Client: The target is a bacterial YgiT-type zinc finger protein: MTDPQEILVEKQVTYTLHVNEQVFVIQNVPARINEETGEQFFSPATVERLQQIILTEQEPDHFTEVPVYNYAA

The starting minibinder is: SFIKLKQARLTIRDKESGDEQSAIITAYENSDGSFLYTLDYLDENGDVIASELLISKRKYSLREVIKKFAAFLKLTVVVESNGNDDEFTVTIVN

The predicted pose of the binder on its target:
């Protein structure tokens, strides 16, 4: 049994990337999501824009604070 | 941080036009246990000209990922591989 037509819903997602030792949070990224599996597909245009943001280190809209904990505390 | 799991070269053929497109499909595992799959289209010099990305919690074979990208693109494909699954021919049949 095959499913040649996945049921995909277009949504905007927040994508968090760890590249080397840097963390990027990119909001409002267009994605097509299979809500049965939770799988996310990103088109070539979206991937290109994500790469441009990361490689050019585009000026961020804002910075956010992230709590960091030591497990052995 | 991503760990590369598997990679294969693709030759994508359009049966109707006869056009061919080289690509590389790669599977990565993220530190959170999820998987990333990239399909990188290549130009004649072997440079990446466009990419597609799939993020999933499920571990797929590269053959399965090829079919998932094809379904996403609404393409019907025939997938043939060499014996080691490091080279695939993907024929678009409509």
């Amino acid at each position: 049994m095959t499913d040649p037509q996945e049921i995909l819903v277009e949504k905007q997602v927040t994508y968090t990337l760890h590249v080397n030792e840097q963390v990027f949070v990119i909001q409002n990224v267009p994605a097509r999501i299979n809500e049965e599996t939770g799988e996310q597909f990103f088109s070539p245009a979206t991937v290109e824009r994500l790469q441009q943001i990361i490689l050019t280190e585009q000026e961020p809209d804002h910075f956010t604070e992230v709590p960091v904990y030591n497990y052995a505390a | 941080s991503f760990i590369k799991l598997k990679q294969a070269r693709l030759t994508i053929r359009d049966k109707e036009s006869g056009d061919e497109q080289s690509a590389i499909i790669t599977a990565y595992e993220n530190s959170d246990g999820s998987f990333l799959y990239t399909l990188d289209y290549l130009d004649e010099n072997g440079d990446v000209i466009a990419s597609e990305l799939l993020i999933s919690k499920r571990k797929y074979s590269l053959r399965e990922v090829i079919k998932k990208f094809a379904a996403f693109l609404k393409l019907t494909v025939v997938v043939e591989s060499n014996g080691n699954d490091d080279e695939f021919t993907v024929t678009i049949v409509n």

Where do they meet?

Consultant: The binder's fourth strand pairs with the target strand carrying Gln40 and Phe42, while its first helix lies against target Leu8, Arg32 and Phe41. Every structure and binding effect here is computed, not measured.

Client: Binder Ser56 hydrogen-bonds to target Glu39 and packs against it. Is S56K an improvement?

Consultant: No, a large predicted step backward, with no reliable bound arrangement. Despite its complementary charge, lysine may be too long for this spot.

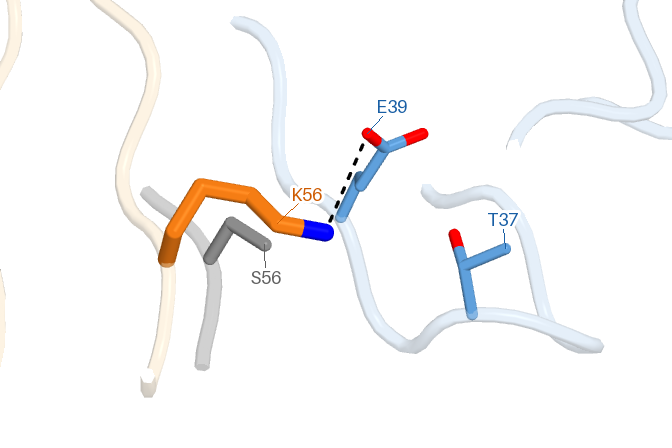
S56K near target Thr37 and Glu39, with the old side chain gray, the new orange and target residues blue. The close-ups each come from a single predicted structure, whose polar contacts are dashed; the description keeps to bonds found in a majority of the models.

Client: Binder Ala71 grazes target Asp3. True or false: A71S would outperform the baseline.

Consultant: False, a predicted tie. Serine only brushes target Pro4, so this position seems peripheral.

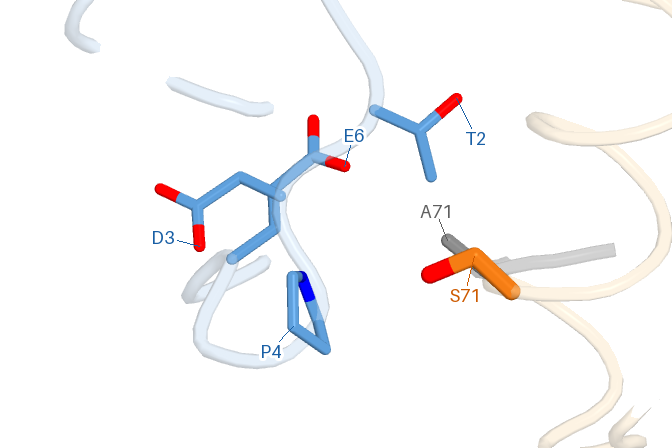
A71S near target Thr2, Asp3, Pro4 and Glu6.

Client: Binder Leu54 rests on target Phe41. How does L54Q stack up?

Consultant: Far behind in prediction, without a convincing complex. A polar amide probably covers that aromatic ring poorly.

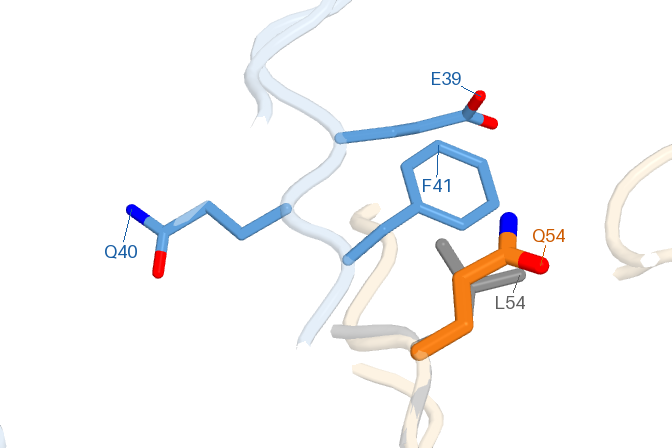
L54Q near target Glu39, Gln40 and Phe41.

Client: Binder Ser1 skims target His18, and binder Tyr60 packs on and hydrogen-bonds to target Glu39. Does S1D with Y60H improve things?

Consultant: Yes, a predicted improvement, making this the baseline. Asp1 forms a backbone hydrogen bond with His18, and His60 keeps only the hydrogen bond to Glu39. Binder Leu54 and Lys68 gain packing on Glu39, and Lys68 on target Phe41. The site may close more snugly, but neither mutation can be credited alone.

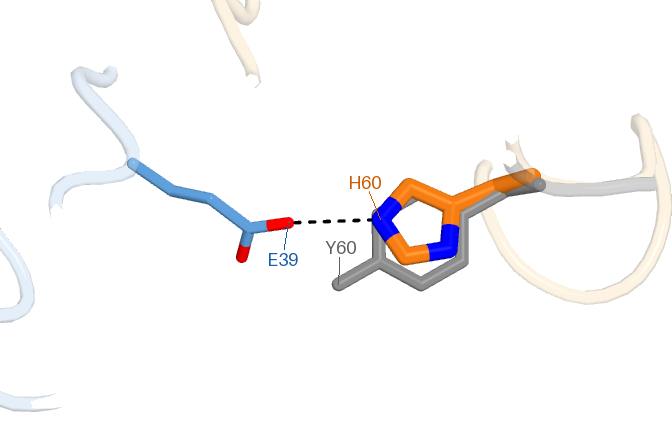
Y60H beside target Glu39.

Client: Binder Leu53 lies against target Phe42, their backbones hydrogen-bonded. True or false: L53W would do better.

Consultant: True, it is predicted to win and joins the baseline. Tryptophan keeps those contacts and reaches target Tyr15, Val47, Leu50 and Gln51. Its broad rings likely fill a mostly hydrophobic hollow that leucine leaves open.

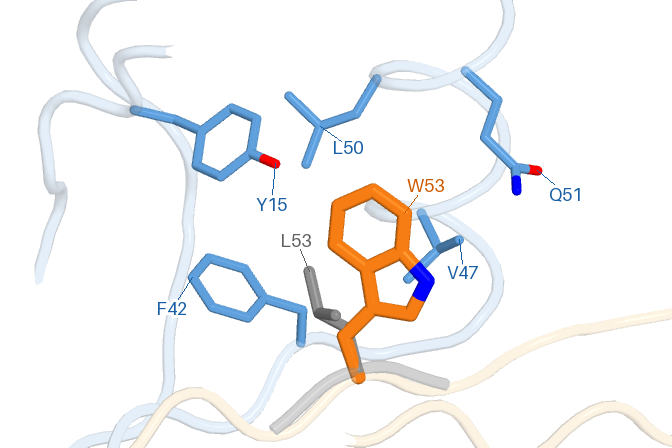
L53W among target Tyr15, Phe42, Val47, Leu50 and Gln51.

Client: Binder Glu52 touches target Pro44, and binder His60 bonds to target Glu39. How does E52M with H60Y compare?

Consultant: Roughly level in prediction, so neither stays. Methionine still touches Pro44. Tyrosine bonds to and packs on Glu39, while binder Leu54 and Lys68 lose their packing there, perhaps an even trade.

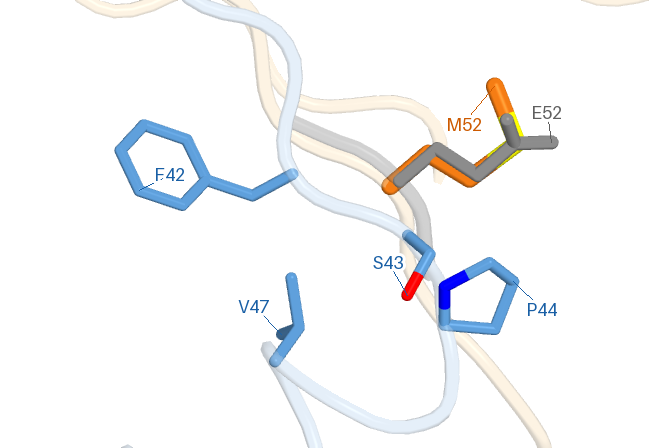
E52M near target Phe42, Ser43, Pro44 and Val47.

Client: Binder Lys74 starts out near the like-charged target Arg32, but now has no lasting contact. Is K74G an improvement?

Consultant: No, it's predicted to be on par. Glycine makes no stable contact either, so this loop side chain seems dispensable.

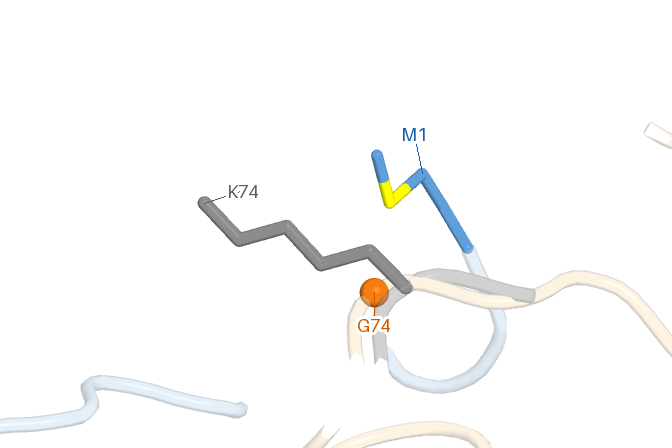
K74G near target Met1.

Client: Binder Asp1 only grazes target His18 in the current baseline, while binder Trp53 fills the hollow. True or false: D1S with W53L would come out ahead.

Consultant: False, it is predicted to underperform badly. Serine still grazes His18, while leucine retains only target Phe42. The emptied hollow is the likelier cause, though the mutations come together.

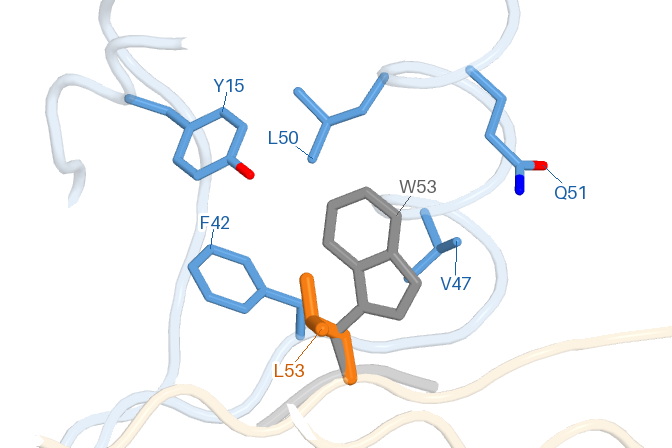
W53L among target Tyr15, Phe42, Val47, Leu50 and Gln51.

Client: Binder Trp53 spans target Tyr15, Phe42, Val47, Leu50 and Gln51. How does W53F fare?

Consultant: Behind, by prediction. Phenylalanine keeps the backbone bond but packs only on Phe42 and Val47, suggesting that aromatic character needs reach too.

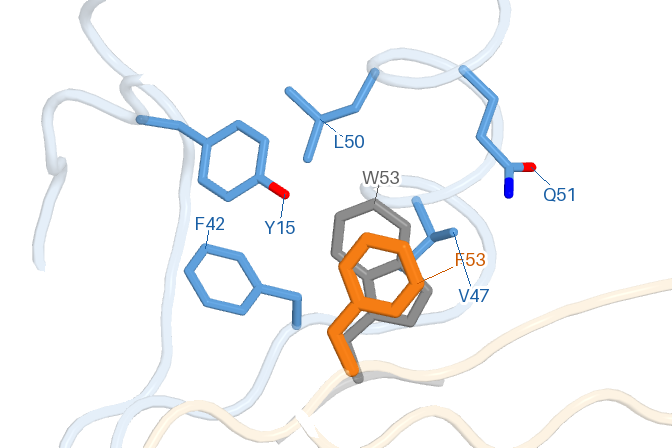
W53F among target Tyr15, Phe42, Val47, Leu50 and Gln51.

Client: Binder Phe72, in the helix, contacts target Leu8, Arg32 and Phe41. Is F72Y an improvement?

Consultant: No, predicted binding is on par. Tyrosine meets the same residues, its hydroxyl apparently adding nothing.

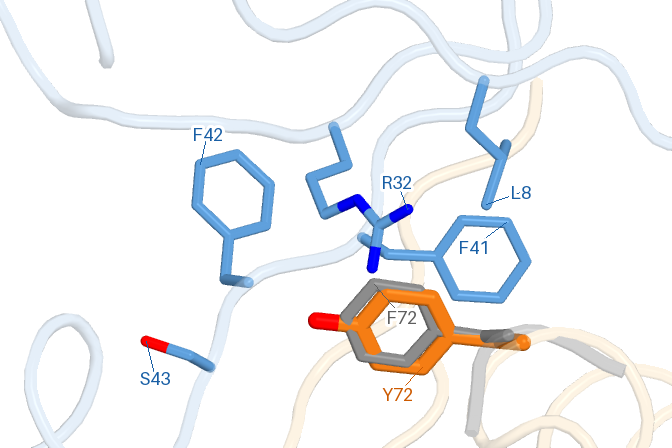
F72Y near target Leu8, Arg32, Phe41, Phe42 and Ser43.

Client: Back to binder Trp53 in the hollow. True or false: W53T would beat the baseline.

Consultant: False, it is expected to fall far short, with no dependable docking. Threonine suits strands, but is probably too small and polar here.

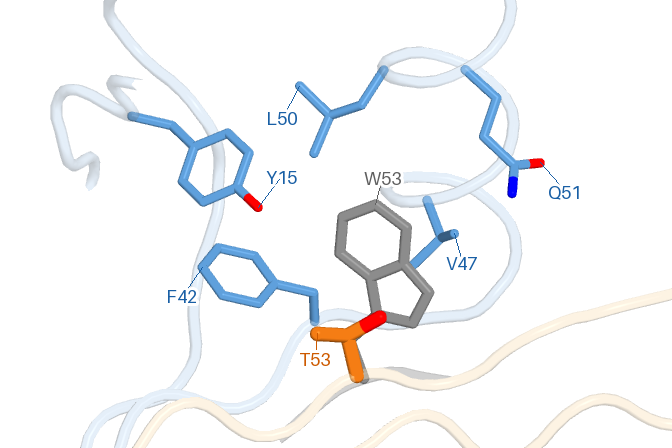
W53T among target Tyr15, Phe42, Val47, Leu50 and Gln51.

Client: Binder Ile55 packs against target Tyr15 and Phe42 and shares a backbone hydrogen bond with target Gln40. Where does I55K land?

Consultant: Roughly level in prediction. Lysine loses the packing but keeps the bond, so the backbone may matter more than the side chain.

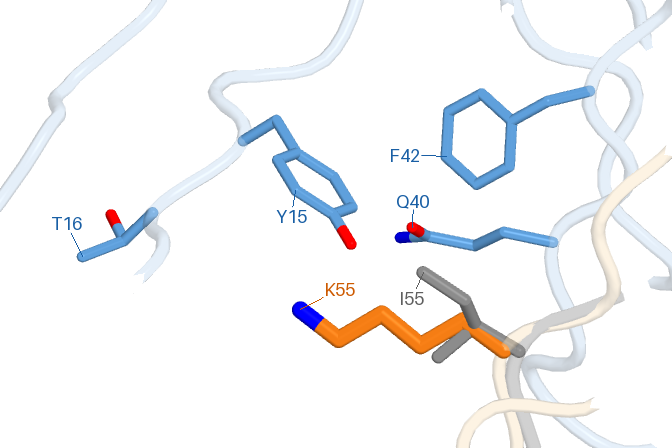
I55K near target Tyr15, Thr16, Gln40 and Phe42.

Client: Binder Trp53 reaches from target Phe42 across to Leu50. Is W53I an improvement?

Consultant: No, a predicted step backward. Isoleucine holds the backbone bond but packs only on target Phe42 and Val47, as phenylalanine does. Hydrophobicity alone seems insufficient.

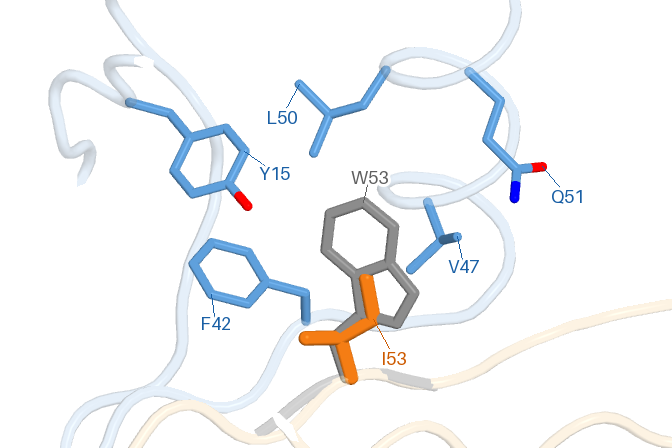
W53I among target Tyr15, Phe42, Val47, Leu50 and Gln51.

Client: Binder Phe72 still leans on target Leu8, Arg32 and Phe41. True or false: F72A would outperform the baseline.

Consultant: True, it is predicted to do better and becomes the baseline. Alanine touches only Phe41, so the contacts don't explain the gain. Possibly either aromatic ring crowds the helix against the target.

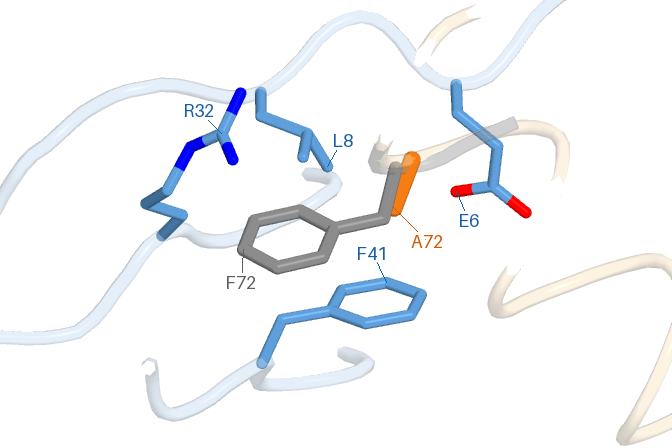
F72A near target Glu6, Leu8, Arg32 and Phe41.

Client: Binder Leu54 now sits against target Glu39 and Phe41. How does L54F stack up?

Consultant: Roughly level in prediction, so leucine stays. Phenylalanine keeps both contacts, though binder Lys68 stops packing on Glu39. Given glutamine's result, nonpolar character seems more important than exact shape.

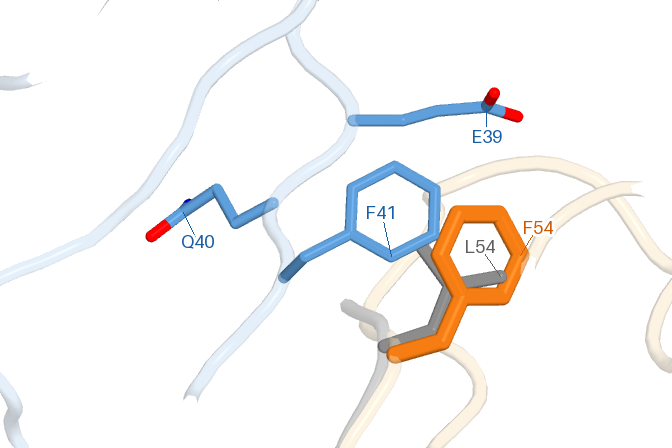
L54F near target Glu39, Gln40 and Phe41.

Client: Binder Leu54 covers target Glu39 and Phe41, and binder Ile55 meets target Tyr15, Gln40 and Phe42. Is L54P with I55N an improvement?

Consultant: No, a large predicted setback, with no trustworthy complex. Proline may distort the pairing strand, but asparagine's share can't be separated.

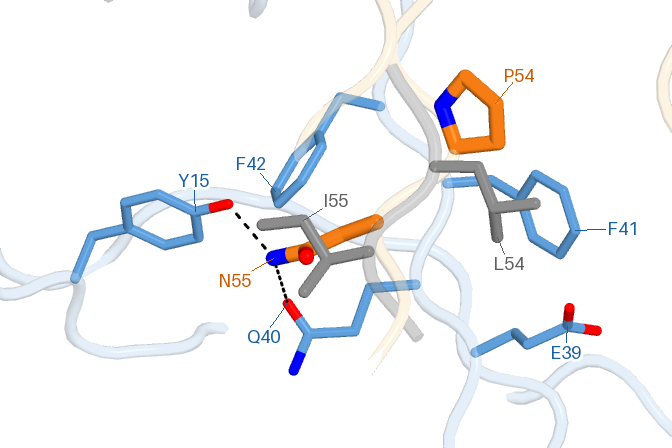
L54P and I55N near target Tyr15, Glu39, Gln40, Phe41 and Phe42.

Client: Binder Lys15, in a loop, has no persistent target contact. True or false: K15D would do better.

Consultant: False, the two are predicted to tie. Aspartate also stays clear, so the charge reversal probably lies too far away to matter.

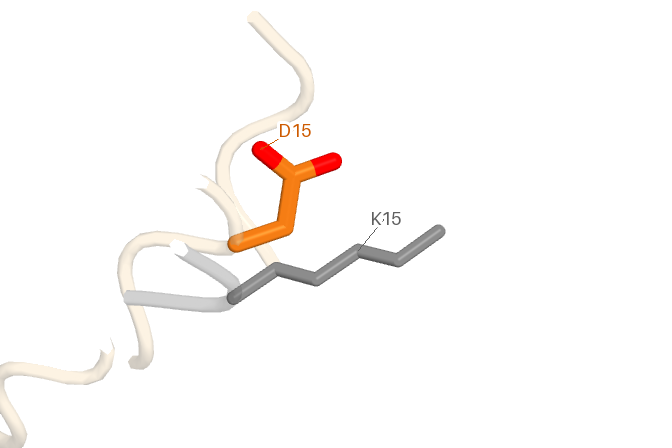
K15D, with no target residue close enough to draw.

Client: Which design is best overall?

Consultant: The one carrying S1D, L53W, Y60H and F72A, predicted to bind far better than the start: DFIKLKQARLTIRDKESGDEQSAIITAYENSDGSFLYTLDYLDENGDVIASEWLISKRKHSLREVIKKFAAALKLTVVVESNGNDDEFTVTIVN

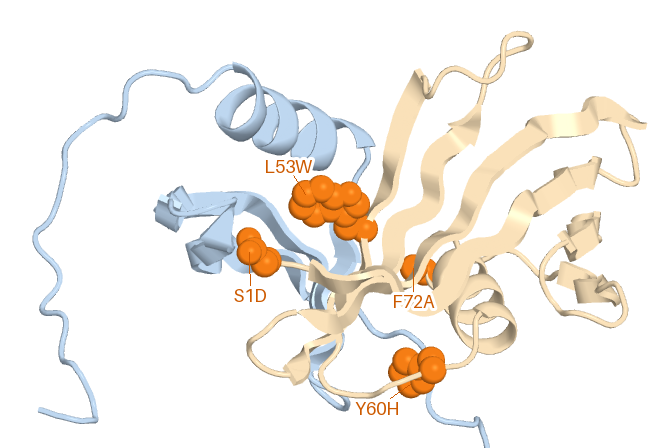
The final complex, with the target pale blue, the binder pale orange and the changed side chains as orange spheres.

Client: What does this target want from a binder?

Consultant: The predictions favor a regular strand whose positions 53 and 55 hydrogen-bond to the backbone of target Phe42 and Gln40. Binder position 53 does best with tryptophan, spanning target Tyr15, Phe42, Val47 and Leu50. Position 54 suits leucine or phenylalanine over target Phe41, while 55 tolerates isoleucine or lysine.

Around target Glu39, the favored design has binder Ser56 and His60 as hydrogen-bond partners, plus binder Lys68, which forms salt bridges to it and to target Glu6. The binder's helix covers target Phe41 with Phe69 and a small alanine at 72. Binder Asp1 reaches the backbone of target His18, though its benefit is never isolated from that of His60.

The predictions argue against smaller residues at binder position 53, glutamine at 54, lysine at 56, aromatic bulk at 72 and, probably, proline in the pairing strand.